# Mutating a minibinder against endoribonuclease YbeY

A glutamate on an exposed strand, with an arginine and a second glutamate close by, marked this site on YbeY from Hyphomicrobiales. Next to that charged cluster lay a patch of valines.

Target: MSCAETSLRASSKLTTRGREAVNVATPRTKGRAGLSDLPAGPHDEPAASEPRQTSAFTLRIELVEDAGDWSAFGDGAALATLIQNAADAVARAGPDALRIPGPGRLAEAVVALSSDTEVAALNGQYRGKKKPTNVLSFPADDIRPGDAAGAMLGDIVLALETVRREASLEDKQFDHHLRHLVIHGLLHLFGYDHMNDDEARIMESLERDALARMGIGDPYAGEA

Starting 82-residue binder: MEDYIYFSRKNLSEEQRAKPDAYMAFLLVRKLKKIKESGEDDEETKEEKKRLRRFIKYYGKRLKEFEEDVLKEYPWILEYLK

Here is the predicted structure of the unmutated complex.
């Protein structure tokens, strides 16, 4: 008798309004003037053990099941493997752009398998536009592209029905589209975005590199 | 071929993040309970339980600071926030 109650209701009550309720999470206070007050203290002369970002780091995914009937696309172990392979591809695609410091070079993120209903409740903010969203990203820290990320990157939440609909409309295999959206969401956890053409090119280049490592074609090929 | 809109919530204040964090903490606790009930104890499972506890501690930390109504409704989350 149903997951009726306990968990899913809790999730529904936890949703929040979207971003236009607040716009100020970014602490980029003063342009360069503020930044030039901070001389290069943290990276004084490189210590003898100055960490050199290697070509790869470990990106470990914790997969959680929230909502939606994902079983049509694989059992939990198969989905976990599929999503972990996408995360591994991210870790290899951008060694200079995706920086995880520290001796283990381990980063961890959560991926939640959810539904349109739960994702819409979490998002709360599609004012003026009624399109559903395919993935929400909740970074742990407010970092910029190229910044060193902490070991806990945050989480992403996938909306099954939207992902499935997009794959069908664009004549893509579901697993290829799913992996692309996982990669896309993970890059947001590293601070990448696509608010202008320059940002979009950089982010899309990383996505292409990661997808290519899995034999998946360029999802943007028809857009030029 | 219409592009779907992706929305990142990275610009949310800590108060605005408390509800998504509580949601995630709830999912993680539920998974940890399920794994503990399974009785599995191999090394992979032990590492996953450790990972889950790290995430639960991270996401649950903000609940105490920002979301009293969430904690009143789901007080059992507090057992996992140590």
């Amino acid at each position: 008798m149903s997951c009726a109650e306990t968990s899913l209701r809790a999730s529904s009550k936890l949703t929040t309004r979207g971003r236009e309720a607040v716009n100020v999470a970014t602490p980029r206070t003063k342009g360069r003037a503020g930044l030039s007050d901070l001389p290069a203290g943290p990276h004084d002369e490189p210590a003898a053990s100055e960490p050199r970002q290697t070509s790869a780091f470990t990106l470990r995914i914790e997969l959680v099941e929230d909502a939606g009937d994902w079983s049509a696309f694989g059992d939990g172990a198969a989905l976990a493997t599929l999503i972990q392979n996408a995360a591994d591809a991210v870790a290899r695609a951008g060694p200079d752009a995706l920086r995880i410091p520290g001796p283990g070079r381990l980063a961890e993120a959560v991926v939640a398998l959810s539904s349109d209903t739960e994702v819409a409740a979490l998002n709360g903010q599609y004012r003026g536009k009624k399109k559903p969203t395919n993935v929400l990203s909740f970074p742990a820290d407010d970092i910029r592209p190229g910044d060193a990320a902490g070991a806990m990157l945050g989480d992403i939440v996938l909306a099954l029905e939207t992902v499935r609909r997009e794959a069908s409309l664009e004549d893509k295999q579901f697993d290829h589209h799913l992996r692309h959206l996982v990669i896309h969401g993970l890059l947001h956890l590293f601070g990448y975005d696509h608010m202008n053409d320059d940002e979009a090119r950089i982010m899309e280049s990383l996505e292409r590199d990661a997808l290519a490592r899995m034999g998946i074609g360029d999802p943007y090929a028809g857009e030029a | 071929m219409e592009d779907y809109i992706y929305f990142s919530r990275k610009n949310l204040s800590e108060e605005q993040r408390a509800k998504p964090d509580a949601y995630m903490a709830f999912l993680l606790v539920r998974k940890l309970k399920k794994i503990k009930e399974s009785g599995e104890d191999d090394e992979e499972t032990k590492e996953e339980k450790k990972r889950l506890r790290r995430f639960i501690k991270y996401y649950g930390k903000r609940l105490k600071e920002f979301e009293e109504d969430v904690l009143k409704e789901y007080p059992w989350i507090l057992e996992y926030l140590k």

All structures and binding effects here were computed, not measured, and may be mistaken. Mutations were made in the binder; residues of YbeY are labelled as the target's.

## Round 1: p.Arg9Pro

Arg9, in helix 1, had no steady target contact. Compared with the running best, the mutant showed no change in predicted affinity. Proline made no contact either, although the pose shifted and Leu12 and Gln16 reached target Tyr126.

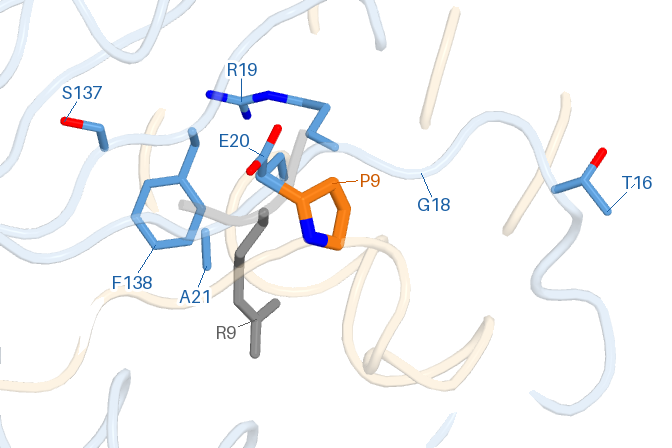
p.Arg9Pro near target Arg19 and Phe138, with the old side chain gray, the new one orange and target residues blue. Here and below, any dashes link polar atoms that lie close in one sampled model; the text counts only contacts that most of the models share.

## Round 2: p.Tyr23Trp

Tyr23, in helix 3, lay against target Ser11, Leu14, Asp66 and Leu122, hydrogen-bonding to Asp66. The mutant was predicted to bind as before. Tryptophan kept target Leu14 and Asp66, hydrogen bond included, which may have sufficed.

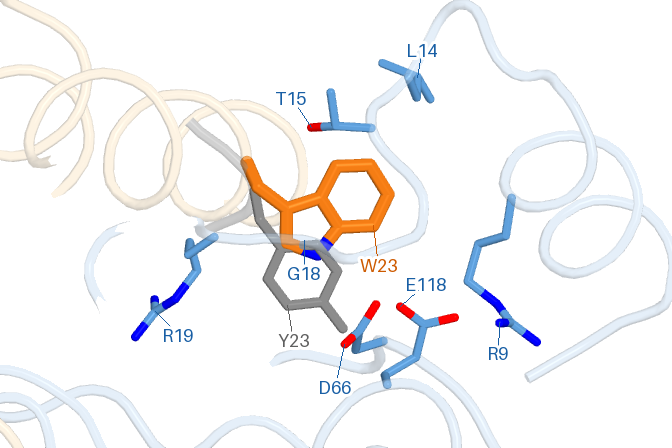
p.Tyr23Trp with target Leu14 and Asp66.

## Round 3: p.Arg51Ile

Arg51, in helix 4, formed a salt bridge with target Glu62 and touched target Glu108 and the like-charged Arg60. Modelled recognition was intact. Isoleucine touched only target Arg60, so lost attraction and relieved repulsion perhaps cancelled.

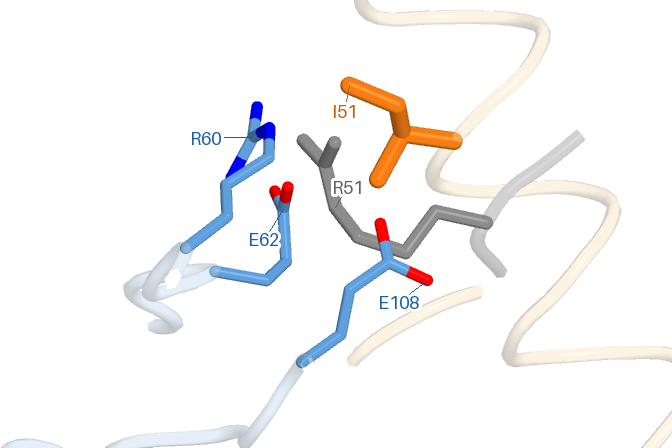
p.Arg51Ile with target Arg60, Glu62 and Glu108.

## Round 4: p.Tyr74Ala

Tyr74, in a loop, rested on target Ala10 and hydrogen-bonded to its backbone. Predicted affinity matched the running best. Alanine lost both interactions, suggesting this outlying contact contributed little.

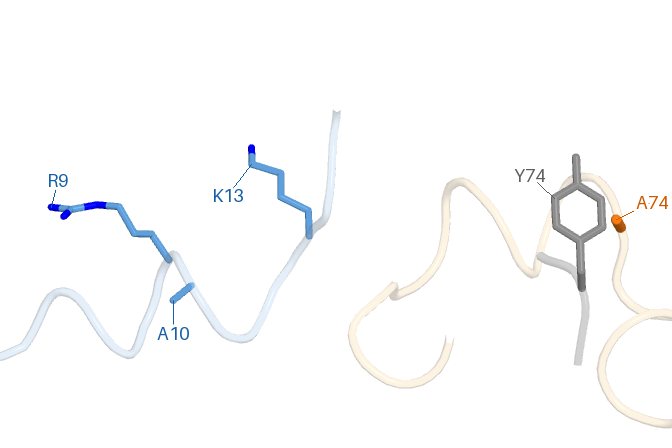
p.Tyr74Ala near target Ala10.

## Round 5: p.Glu2Tyr + p.Pro20Met + p.Leu52Arg

Glu2 had no steady contact, Pro20 in helix 3 touched target Thr16 and Phe138, and Leu52 in helix 4 touched target Glu62. The mutant was predicted to bind less readily and was dropped. Tyr2 reached target Glu166, Met20 met target Tyr126 and Phe138, and Arg52 paired with target Glu62. These plausible contacts did not explain the loss, and no mutation was isolated.

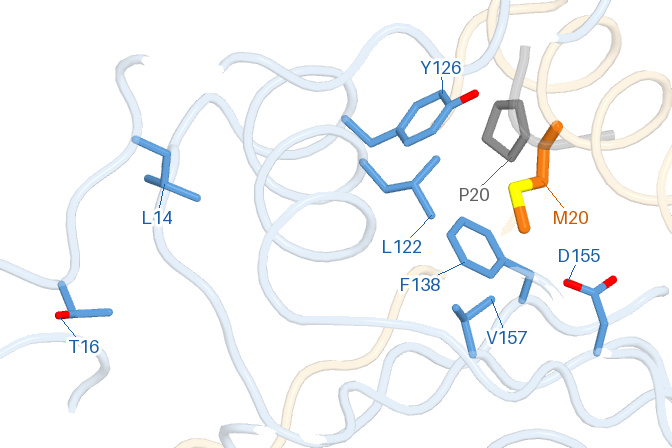
p.Pro20Met with target Thr16, Tyr126 and Phe138.

## Round 6: p.Tyr23Ser

Serine replaced the ring that spanned target Ser11, Leu14, Asp66 and Leu122. Computed recognition was intact. Ser23 made no steady contact, so the tyrosine was apparently dispensable despite its many neighbours.

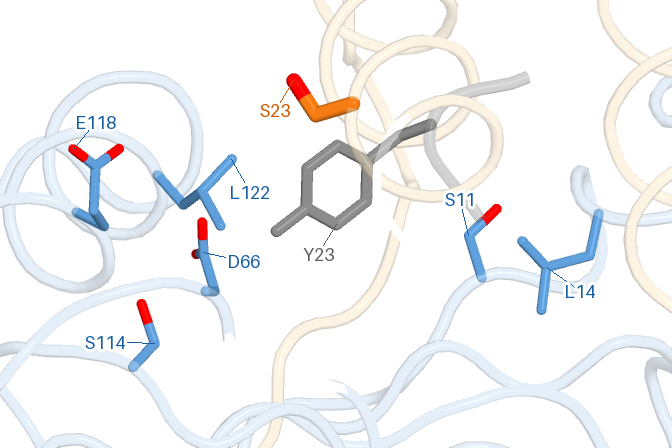
p.Tyr23Ser near target Leu14, Asp66 and Leu122.

## Round 7: p.Ser8Ala + p.Leu28Glu + p.Arg30Ala

Ser8 had no steady contact. In helix 3, Leu28 covered target Val64 and Val110, while Arg30 hydrogen-bonded to target Ser7 and the Glu65 backbone. Against the running best, this variant showed a large loss of predicted affinity. It could not be placed reliably on the target. Burying a carboxylate against valines is costly and was a plausible cause, but so was losing the arginine's hydrogen bonds.

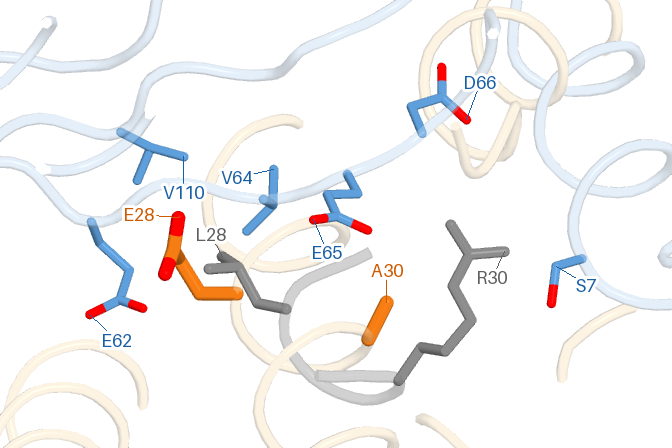
p.Leu28Glu + p.Arg30Ala laid onto the earlier pose, with target Val64, Glu65 and Val110.

## Round 8: p.Arg17Gln + p.Tyr23Phe + p.Arg54Ile

Arg17 had no steady contact, Tyr23 hydrogen-bonded to target Asp66, and Arg54 in helix 4 paired with target Glu108. The binder was expected to bind as before. In a different pose, Phe23 touched target Asp66, Leu122 and Val157, while Gln17 and Ile54 found no partner. Neither the hydroxyl nor the salt bridge looked essential.

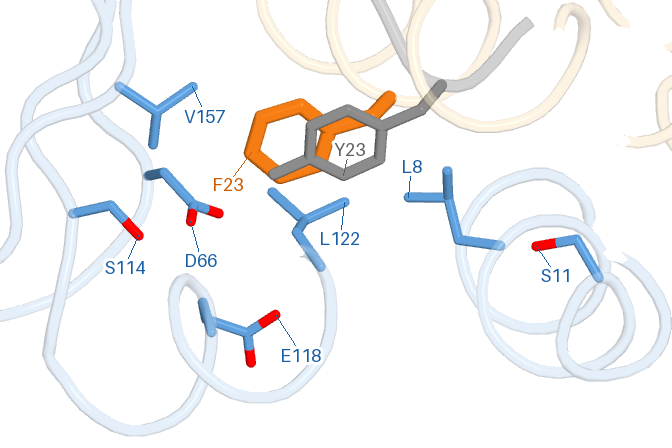
p.Tyr23Phe with target Asp66, Leu122 and Val157.

## Round 9: p.Phe26Leu

Phe26, in helix 3, leaned on target Ser7 and Ala10. Predicted recognition was intact. Leucine lost both, though new salt bridges, Lys10 to target Asp142 and Arg30 to target Asp66, may have compensated.

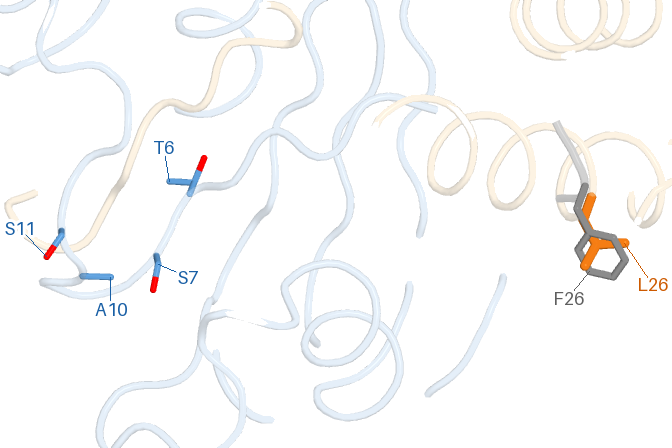
p.Phe26Leu near target Ser7 and Ala10.

## Round 10: p.Arg51Val + p.Phe55Tyr + p.Tyr74Val

Arg51 paired with target Glu62, and Tyr74 touched target Ala10. Phe55, in helix 4, covered target Glu62, Glu108, Ala109, Val110 and Met152. Computed affinity stayed level with the running best. Val51 grazed target Glu62 and Val74 lost contact. Tyr55 gave up target Ala109 and Met152 but hydrogen-bonded to Glu108, possibly an even trade.

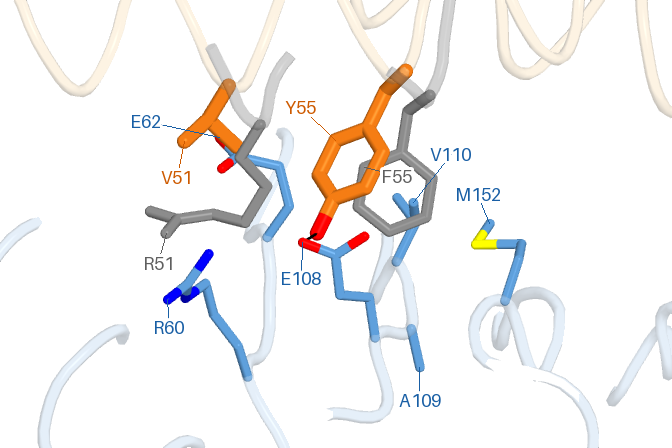
p.Phe55Tyr + p.Arg51Val with target Glu62, Glu108 and Val110.

## Round 11: p.Gln16His

Gln16, in helix 2, only brushed target Gly18. The mutant was predicted to bind more readily and became the running best. The pose shifted, but histidine made no steady contact, leaving the gain unexplained.

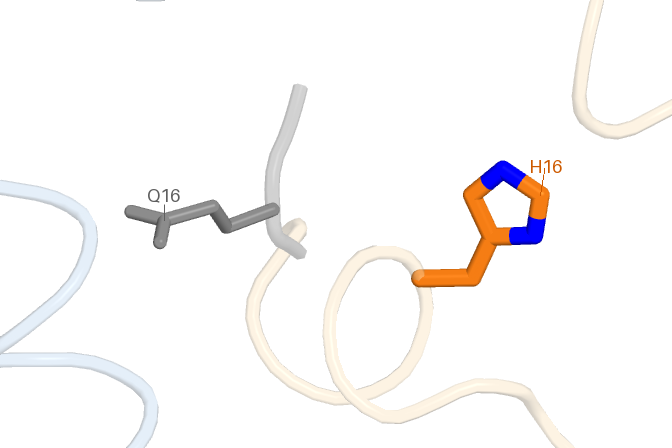
p.Gln16His, with the old binder laid onto the new pose and no target residue close enough to draw.

## Round 12: p.Leu27Phe

Leu27, in the middle of helix 3, sat on target Val64 and Asp66. Modelled recognition was far poorer. Phenylalanine touched the same residues, but Tyr23 lost target Leu122 and Leu28 lost target Val110. The ring probably fitted badly where leucine's shape had suited the surface.

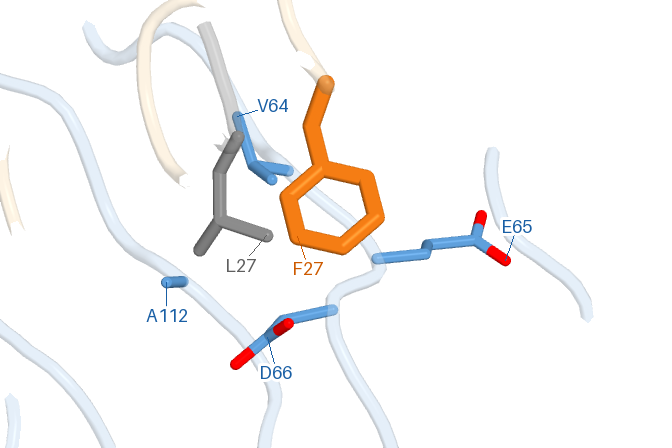
p.Leu27Phe with target Val64 and Asp66.

## Round 13: p.Arg17Leu

Arg17, in helix 2, now skimmed target Leu122. Relative to the running best, predicted affinity was unchanged. Leucine reached no further, and Pro20's new contacts with target Arg19 and Leu122 brought no evident benefit.

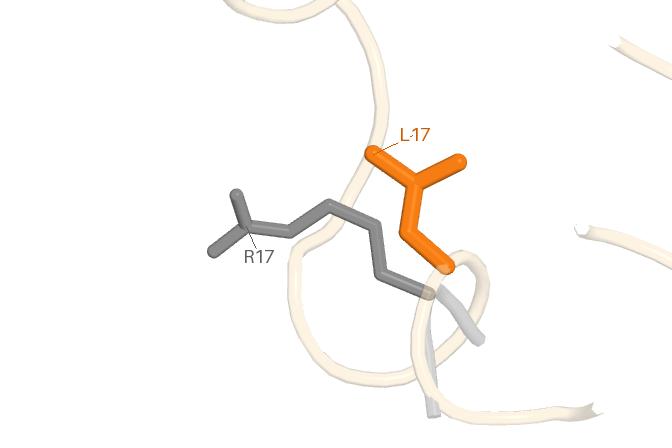
p.Arg17Leu, with no target residue close enough to draw.

## Round 14: p.Leu27Val + p.Phe55Tyr + p.Tyr58Gln

Leu27 sat on target Val64 and Asp66, Phe55 spanned the strands around target Val110, and Tyr58 in helix 4 covered target Ala140 and Met152. The mutant was predicted to bind less readily. Val27 kept its partners, Tyr55 again hydrogen-bonded to target Glu108, and Gln58 scarcely reached target Met152. Since Tyr55 had been tolerated in round 10, reduced hydrophobic cover at 27 or 58 seemed the likelier cause.

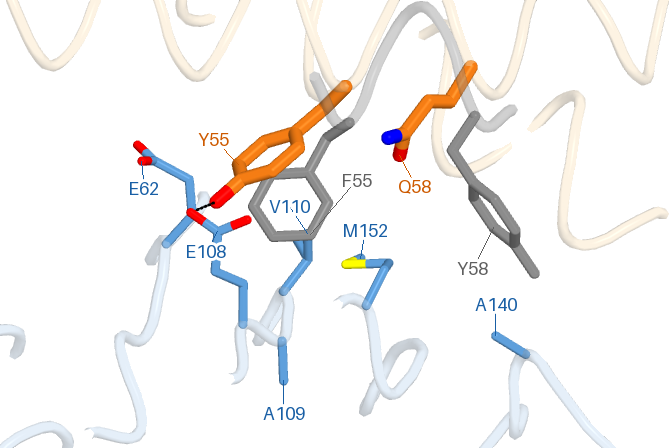
p.Phe55Tyr + p.Tyr58Gln with target Glu108, Ala140 and Met152.

## Round 15: p.Arg51Met + p.Phe55Leu + p.Glu65Met

Arg51 and Phe55 both contacted target Glu62 and Glu108, while binder Glu65 had no steady partner. Computed recognition was intact. Met51 lay along target Arg60, Ile61, Glu62 and Glu108, and Met65 stayed free. Leu55 kept target Glu62, Val110 and Met152, suggesting that an aliphatic side chain could serve there.

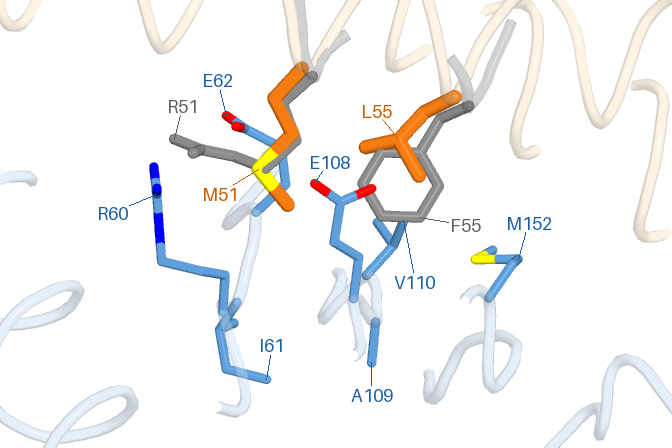
p.Phe55Leu + p.Arg51Met with target Arg60, Glu62, Val110 and Met152.

## Round 16: p.Met24Phe + p.Phe55Leu + p.Phe66His

Met24, in helix 3, touched target Val110 and Asp155, Phe55 shared that valine, and Phe66 had no steady contact. Predicted affinity was no different from the running best. Phe24 added target Ala112, Phe138 and Ile156, Leu55 sat as in round 15, and His66 stayed free. Position 24 apparently had room for a ring.

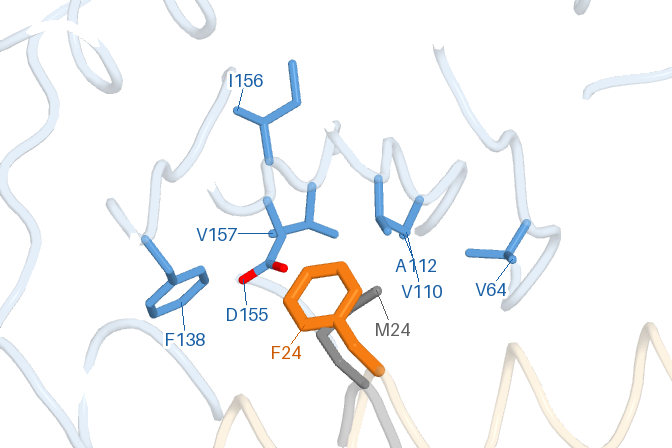
p.Met24Phe with target Val110, Ala112, Phe138 and Asp155.

## Round 17: p.Arg9Asn + p.Arg17Asn + p.Met24Gln

In the running best, Arg9 now formed salt bridges with target Asp66 and Glu118. Arg17 skimmed target Leu122, and Met24 touched target Val110 and Asp155. The mutant was expected to bind much less readily. Asn9 lost contact, Asn17 touched target Arg19, and Gln24 hydrogen-bonded to target Asp155 but left Val110. Positions 9 and 17 had tolerated other changes, making the polar residue at 24 the main suspect, though it was never tested alone.

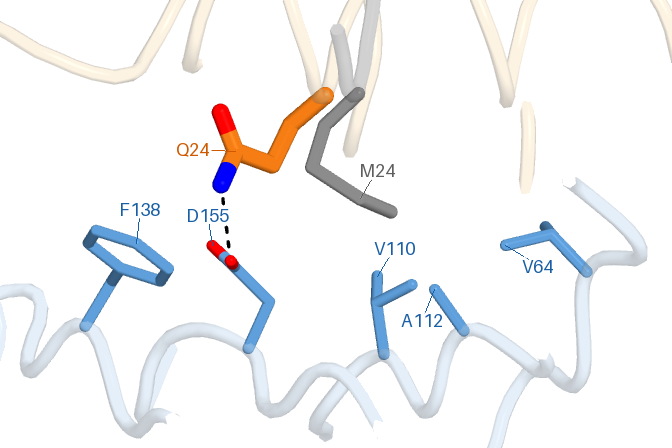
p.Met24Gln with target Val110 and Asp155.

## Round 18: p.Arg9Glu + p.Tyr59His + p.Lys72Glu

Arg9 paired with target Asp66 and Glu118, Tyr59 in helix 4 touched and hydrogen-bonded to target Asp155, and Lys72 in helix 5 had no steady contact. Predicted recognition was better, and this variant became the running best. His59 kept the hydrogen bond, neither glutamate made steady contact, and Arg17 gained a salt bridge with target Glu118. That swap of partners may have helped, but no single mutation could be credited.

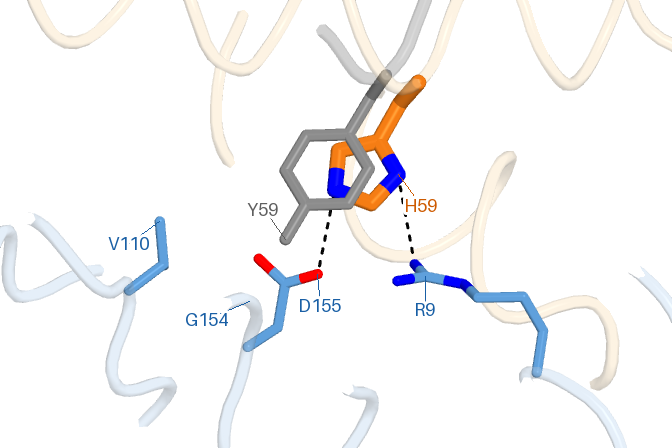
p.Tyr59His with target Gly154 and Asp155.

## The final design and what YbeY wants

The best design carried p.Arg9Glu + p.Gln16His + p.Tyr59His + p.Lys72Glu. It was predicted to bind better than the start, with a confidently modelled interface.

Final binder: MEDYIYFSEKNLSEEHRAKPDAYMAFLLVRKLKKIKESGEDDEETKEEKKRLRRFIKYHGKRLKEFEEDVLEEYPWILEYLK

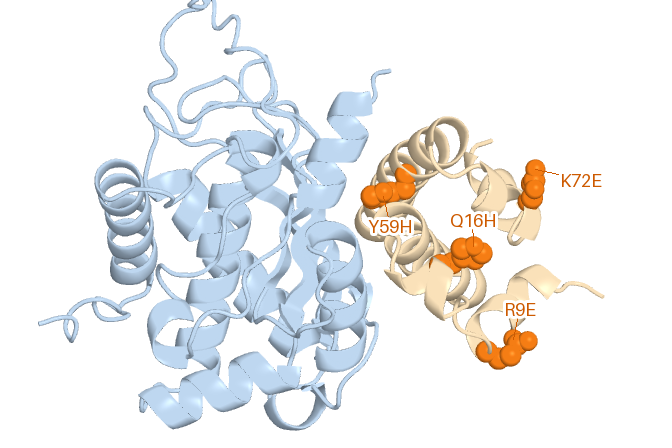
The final complex, with the target pale blue, the binder pale orange and side chains that differ from the start as orange spheres.

The predictions favored hydrophobic side chains from helices 3 and 4 over the target's strands. The clearest preference was leucine at binder position 27, against target Val64 and Asp66. Evidence from combined mutations supported methionine or phenylalanine at 24 and leucine at 28 over target Val110, phenylalanine, leucine or tyrosine at 55, and keeping Tyr58 on target Ala140 and Met152.

Around that core, the final model kept Lys31 paired with target Glu62, Arg30 bonded to the target Glu65 backbone, and a hydrogen-bonding residue at 59 for target Asp155, though none was tested alone. Binder positions 23, 26, 51 and 74 were permissive. The predictions argued against a ring at 27 and, less conclusively, against polar or charged residues at 24 and 28. Extra contacts alone were no guide to predicted affinity.